# Nanobody substitutions at the surface of a VRR-NUC domain

A tyrosine in a target loop marked the site studied here, next to a strand and flanked by helices. The target was a VRR-NUC domain-containing protein from an Elusimicrobiota bacterium, possibly a single domain of it. All structures, and all reported gains, losses and neutral effects, were computational estimates, not measurements.

Target sequence: MNIEHGHQVALVNWWALEANRRGIDARTLVAIPNQGRAGGWRQARRGAYMKAEGQRAGMPDLVLFIPSQGYHGLAIELKAPSKTARLSPAQNEMMKILSGQGYVAVVAWGWEDAKDQILSYLGAAR

Starting nanobody, numbered sequentially along the chain: QVQLVESGGGLVQVGGSLRLSCVVSGSVYNILIEGWYRQAPGKRREMVADILPFDVLKYAGSVKGRFTISRDNAKKTSYLQMNNVKPEDTGVYYCRLLPKRLYWGQGTQVTVSS

Folding the sequences together gives this model.
Amino acid sequence: MNIEHGHQVALVNWWALEANRRGIDARTLVAIPNQGRAGGWRQARRGAYMKAEGQRAGMPDLVLFIPSQGYHGLAIELKAPSKTARLSPAQNEMMKILSGQGYVAVVAWGWEDAKDQILSYLGAAR
Amino acid sequence: QVQLVESGGGLVQVGGSLRLSCVVSGSVYNILIEGWYRQAPGKRREMVADILPFDVLKYAGSVKGRFTISRDNAKKTSYLQMNNVKPEDTGVYYCRLLPKRLYWGQGTQVTVSS
Repeated sequence: MNIEHGHQVALVNWWALEANRRGIDARTLVAIPNQGRAGGWRQARRGAYMKAEGQRAGMPDLVLFIPSQGYHGLAIELKAPSKTARLSPAQNEMMKILSGQGYVAVVAWGWEDAKDQILSYLGAAR
Repeated sequence: QVQLVESGGGLVQVGGSLRLSCVVSGSVYNILIEGWYRQAPGKRREMVADILPFDVLKYAGSVKGRFTISRDNAKKTSYLQMNNVKPEDTGVYYCRLLPKRLYWGQGTQVTVSS
């Protein structure tokens, strides 16, 4: 389990509790499956099937499908807390596409940063 | 404490120009959205322009090509440059800022006269 996976699990677990507190369906925070990393025949073959089914390079790790602040949702690229990683060209392009379609697109450095951005996007709980 | 103060509103003739300013006082970090909204008489407050993460700029369709939003980080100020104004641009203009919670300014009146 890599560091980013652990942070994504933590965020999703936190959201289950926060969504319940707000009376919101927890399934509104949705993970976007990534294509497998390069390597091995099996992973390359799976990547081809997923691309044929409409997967797109550079999709953010998560999307919150809740309208707020005049936007349709919040798209989140989740990075390890070190802030040393950069967005790939595909990630940058997809973030701009989503912004043009009425989403707020962000990079979050660790799950606590992502939590804070979700809370900011949604506003204070009632 | 964070406060937003708009200025630069007033009377402007159709086709003219006006620049609004919004000064942010206090310490603010991790801004998710910074922008301008307006409220015409008898209507709901509506988005005019936003600055999103990665300096992505969004404009309402009715102002695109005529208005420009910008920010001067050193002065902690955002600007809305309004060019070629129309009667339907009349209203109270509010700046808003969303770091950890949503802040609004008190508004500045813009009146477009023929």

In the starting model, binder I33, D50 and L52 gathered around that tyrosine, target Y71. The binder's CDR2 loop also lay along the target strand at V104 to V107, while its CDR3 reached target Q69 and S120. Each variant was made from the current lead, the best design so far, and compared with it.

## CDR2 and CDR3 near target S99 and Q69

For V56A with L98F, the model expected binding to fall sharply. Binder V56 had rested against target S99, and binder L98 against target Q69 and S120. The variant could not be placed reliably on the target, and the effects of shrinking one side chain and enlarging the other could not be separated.

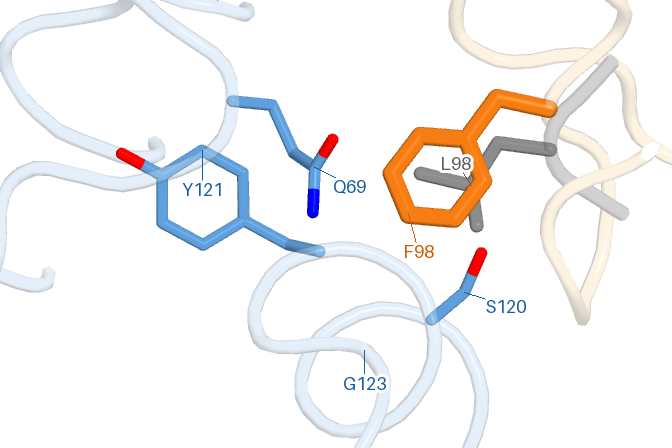
L98F near target Q69, S120 and Y121, with the old side chain gray, the new one orange and target residues blue, as in all close-ups. Here and below, any dashes link polar atoms that lie close in one sampled model; a bond that most other predictions lack is treated as absent in the text.

With K58A in place, the binder appeared to underperform the current lead. Binder K58 had hydrogen-bonded to the backbone of target S99 and G100, whereas alanine only grazed target Y71. Losing a long side chain able to donate hydrogen bonds to backbone carbonyls probably explained the decline.

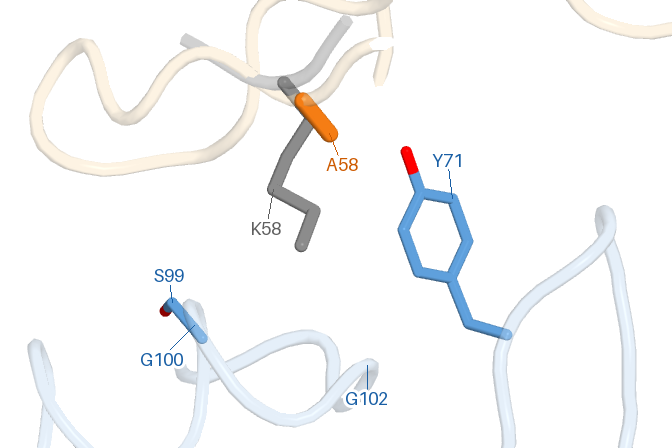
K58A beside target Y71, S99 and G100.

Predicted binding went down for V56T with L102K. Binder T56 packed against target S99 as valine had, and binder K102 hydrogen-bonded to target Q69, which leucine had only brushed. Binder K100 gained a salt bridge to target D116, while binder R96 lost its bond to the target Q69 backbone. These mixed changes pointed to no single cause.

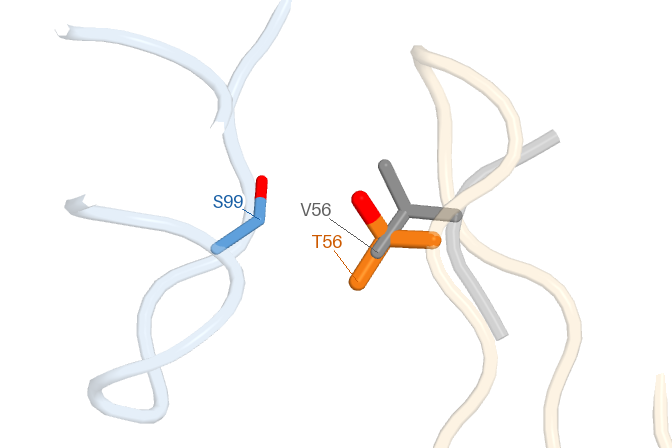
V56T beside target S99.

## CDR2 along the target strand and at Y71

P53N was likely an improvement, and it became the current lead. Binder P53 had packed against target V104 and V106, whereas asparagine hydrogen-bonded to the backbone of target A105. A strand edge can offer unpaired backbone groups, which plausibly suited a small amide. Elsewhere, binder N30 gained a hydrogen bond to target D113 and packing with Q117, and binder I33 reached target V104, so the benefit may have extended to CDR1.

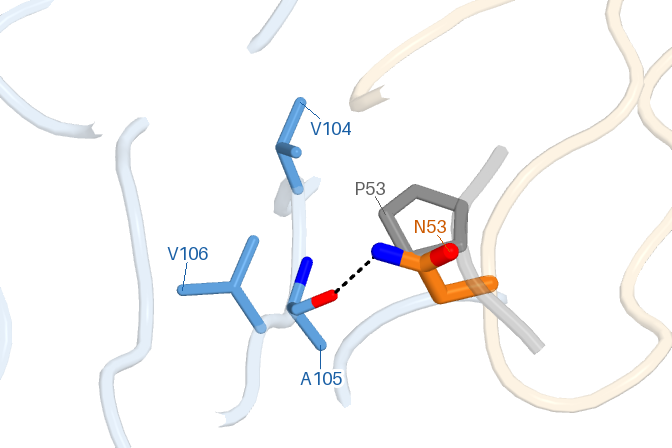
P53N against target V104, A105 and V106.

For K58A on this new lead, the model expected a steep fall in binding. The bond from binder K58 to the target G100 backbone disappeared, leaving alanine in faint contact with target S99, and the binder shifted. Binder L32 gained packing on target V106, Q117 and S120, but binder N30 let go of target D113 and Q117, and binder I33 of target Q69. The lysine therefore seemed to help set the orientation.

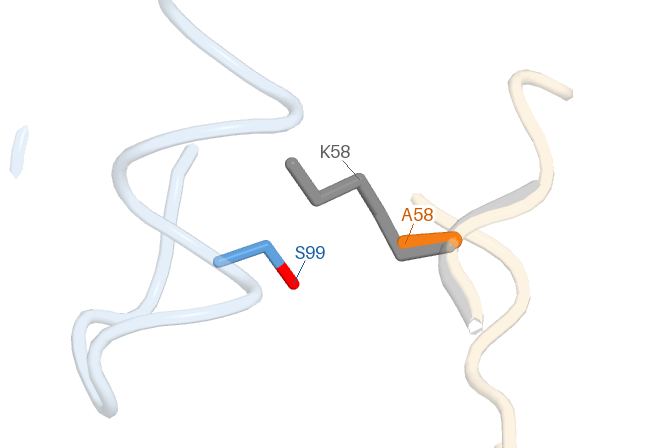
K58A near target S99, with the old binder laid onto the new pose.

With N53H, the binder was predicted to trail the current lead. Histidine kept the bond to the target A105 backbone and added packing on target V106. Binder L32 gained contact with target S120, while binder N30 lost its packing on target Q117. The bulkier ring may have disturbed the fit, although the contacts did not clearly explain the decline.

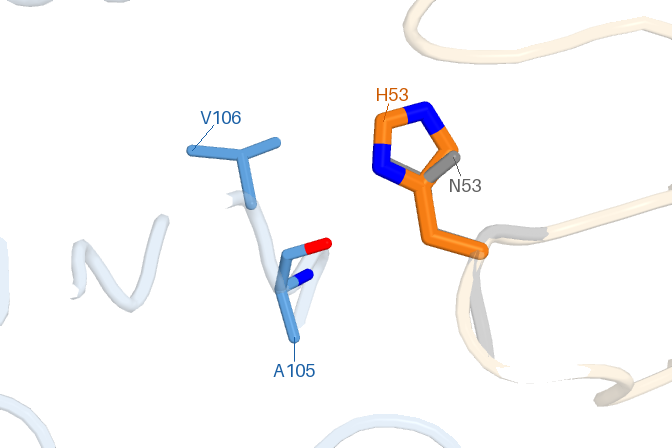
N53H against target A105 and V106.

Computed binding dropped heavily with L52T. Binder L52 had packed against target Y71, and with threonine the model found no dependable arrangement of the complex. A shorter, more polar side chain probably covered the aromatic ring less well.

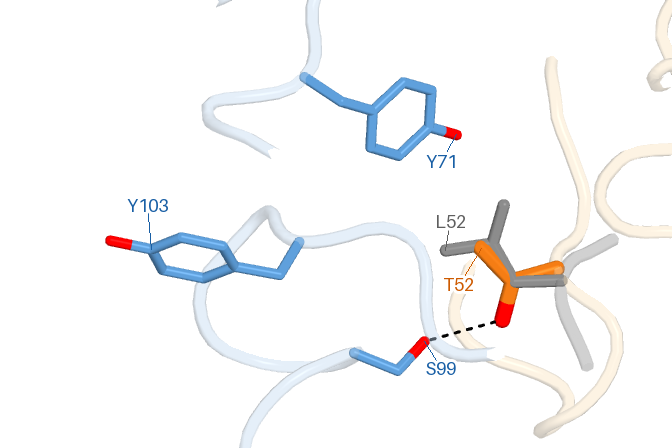
L52T among target Y71, S99 and Y103.

## CDR1 and the contacts around target S120

I31V was likely neutral, and the lead was retained. Neither isoleucine nor valine at binder position 31 touched the target consistently, so removing a methyl group presumably cost little.

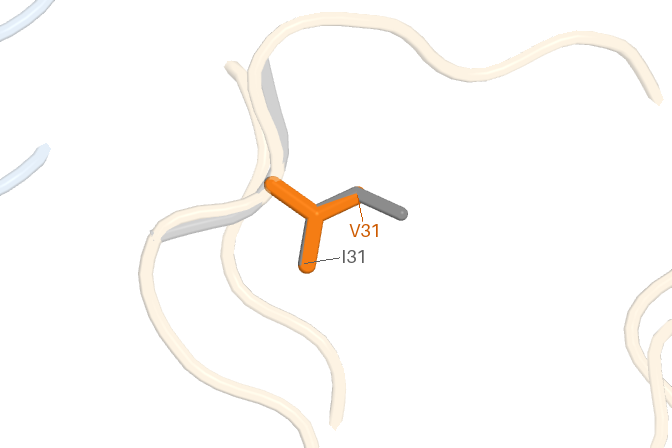
I31V, with no target residue close enough to be drawn.

For K58A with P99A, the model expected weaker binding. Binder A58 again gave up the bond to the target G100 backbone and only skimmed target Y71. Binder A99 kept proline's backbone hydrogen bond to target S120, while binder R96 lost its bond to the target Q69 backbone. The result agreed with K58A alone and left the effect of P99A unresolved.

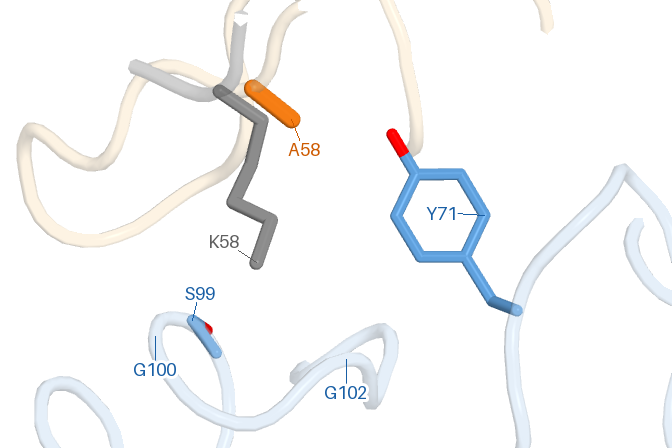
K58A near target Y71, S99 and G100.

With L98G in place, the binder appeared to fall far behind the current lead. Binder L98 had lain against target Q69 and S120, and the glycine variant yielded no credible complex. Glycine removed that packing surface and may also have made CDR3 too flexible.

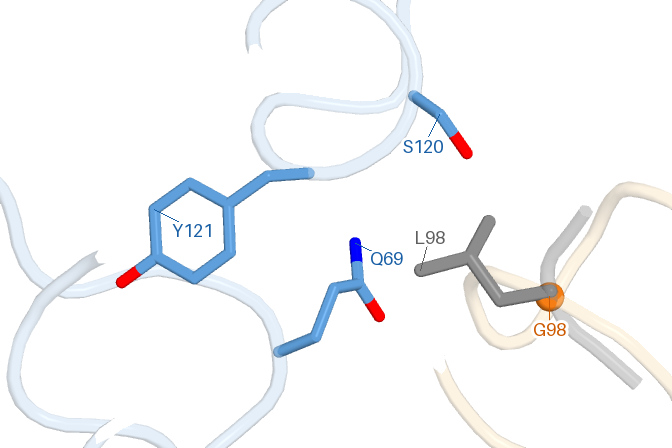
L98G beside target Q69, S120 and Y121.

Predicted binding stayed about level with Y29S, which was not carried forward. Neither residue at binder position 29 made lasting contact with the target. Neighboring binder N30 lost its packing on target Q117 at no evident cost.

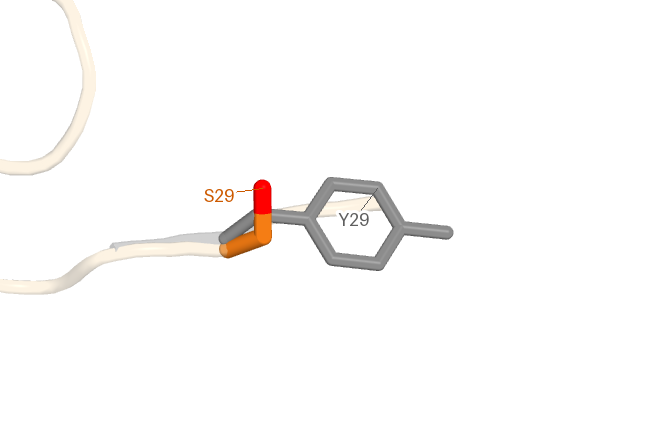
Y29S, with no target residue near enough to be drawn.

## The target's Q69 to Y71 loop and the patch around M95

L52S with R96Q was likely a major setback. Binder L52 had covered target Y71, and binder R96 had hydrogen-bonded to the side chain and backbone of target Q69. No reliable placement emerged. Both replacements shortened residues facing the same target loop, and either could have been responsible.

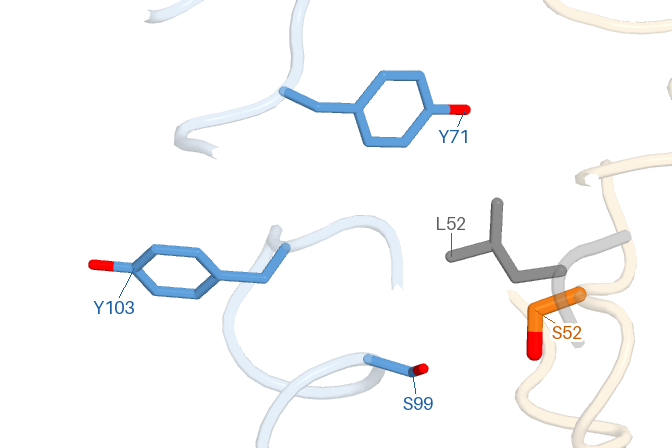
L52S among target Y71, S99 and Y103.

For F54W with R96T, the model expected binding to fall substantially. Binder W54 kept phenylalanine's packing on target L87, M95, K96 and A105, extended it to V106 and V107, and hydrogen-bonded to target N92. Binder T96, however, lost arginine's hold on target Q69. Binder I33, K58 and L98 also lost contacts with target Q69, G100 and S120, respectively. Richer contacts in one patch thus accompanied a loosening elsewhere, and tryptophan's own effect remained unknown.

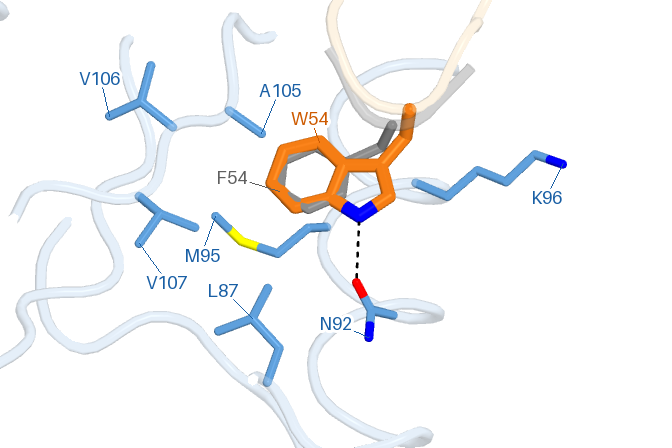
F54W among target L87, N92, M95, K96 and A105 to V107.

With D50N and V56I, the binder was predicted to be far weaker than the current lead. Binder D50 had hydrogen-bonded to target Y71, and binder V56 had packed on target S99. The variant did not settle convincingly on the target. Asparagine may have accepted the tyrosine's hydrogen bond less well than a carboxylate, or isoleucine may have crowded the helix.

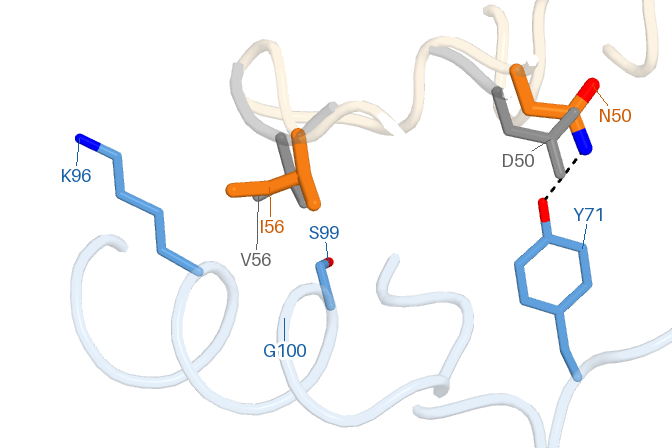
V56I and D50N near target Y71, K96, S99 and G100.

Computed binding went up for P99A with L102D, and this variant became the current lead. Binder A99 preserved the backbone bond to target S120, while binder D102 had no persistent contact where leucine had brushed target Q69. Binder K100 formed a salt bridge with target D116. Binder R96 lost its bond to the target Q69 backbone, and binder L98 its packing on target S120. The salt bridge may have helped, but it had also appeared in the less favorable V56T with L102K variant. Neither substitution could be credited alone.

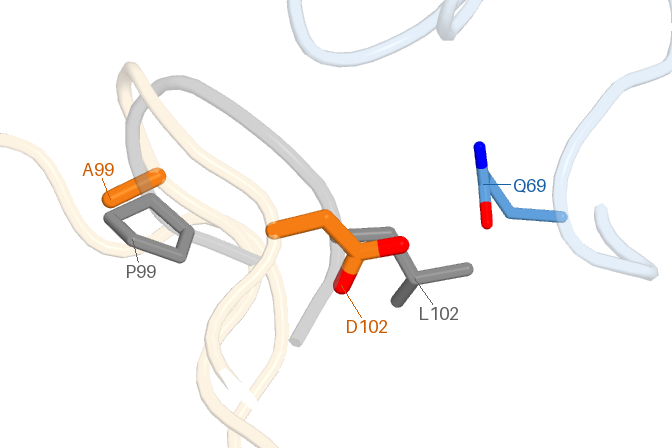
P99A and L102D, with target Q69.

L52I with R96K was likely a severe setback. Binder L52 had packed on target Y71 and binder R96 had bonded to target Q69, but this variant had no trustworthy bound structure. Hydrophobicity and charge were both conserved, which suggested that exact shape mattered at one or both positions.

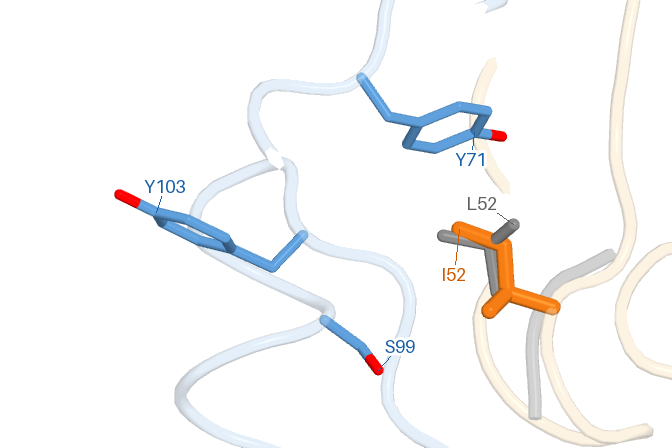
L52I among target Y71, S99 and Y103.

For F54E, the model expected binding to decline. Binder F54 had packed against target L87, N92, M95, K96 and A105, whereas glutamate made no stable contact. Binder N53 also lost its bond to the target A105 backbone. New packing by binder L32, D50 and L52, on target Q117, Y71 and S99 respectively, did not compensate. A carboxylate probably suited this largely nonpolar patch poorly, despite the nearby target lysine.

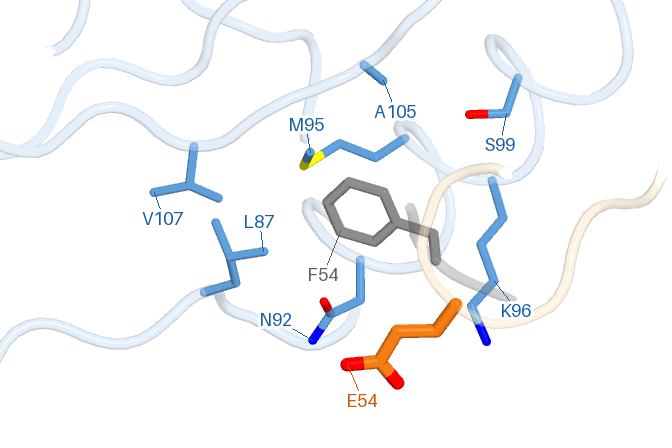
F54E near target L87, N92, M95, K96 and A105.

With L52F and N53R, the binder appeared to underperform the current lead by a wide margin. Binder L52 had packed on target Y71, and binder N53 had bonded to the target A105 backbone. The model could not position the variant with confidence, possibly because adjacent, larger side chains overfilled the space.

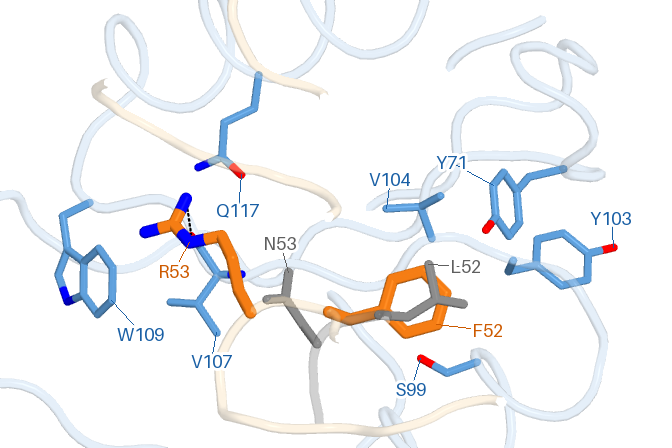
L52F and N53R near target Y71, S99, Y103, V104 and V107.

## The resulting complex

The best design carried P53N, P99A and L102D. It was predicted to bind far better than the starting nanobody, with a confidently modelled interface.

Final sequence: QVQLVESGGGLVQVGGSLRLSCVVSGSVYNILIEGWYRQAPGKRREMVADILNFDVLKYAGSVKGRFTISRDNAKKTSYLQMNNVKPEDTGVYYCRLLAKRDYWGQGTQVTVSS

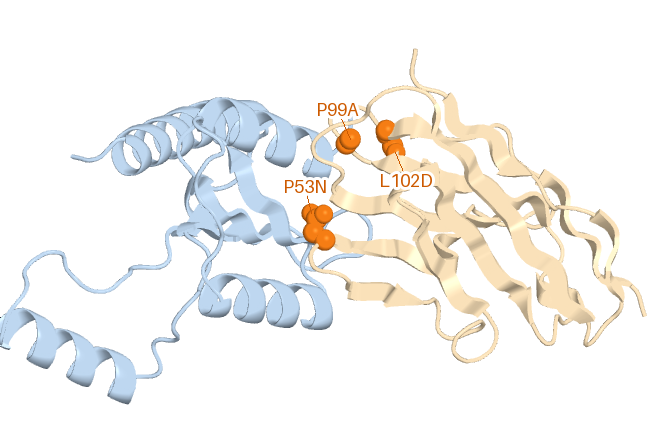
The whole final complex, with the target pale blue, the binder pale orange and side chains that differ from the start as orange spheres.

## What the target asks of a binder

At the target's loop, the predictions favored binder L52 against target Y71, with binder D50 as its hydrogen-bond partner and binder I33 alongside. Binder R96 and L98 held target Q69. Every variant altering binder position 50, 52, 96 or 98 fared much worse, although only L52T and L98G were tested alone. Binder K58 was consistently preferred to alanine, even though it packed on target Y71 in the final model instead of bonding to the backbone.

Along the target's strand and adjoining helix, the predictions favored a compact amide at binder position 53 for the target A105 backbone, and phenylalanine at binder position 54 for the patch around target L87 and M95. Binder V56 was replaced only in unfavorable pairs. On the other flank, binder L32 packed on target V104 and Y121, while binder N30, the A99 backbone and K100 paired with target D113, S120 and D116, respectively.

Binder positions 29 and 31 tolerated the smaller residues tried. The predictions argued against trimming binder L52, K58 or L98, enlarging binder N53, placing an acid at binder position 54, or judging a substitution by its added contacts alone.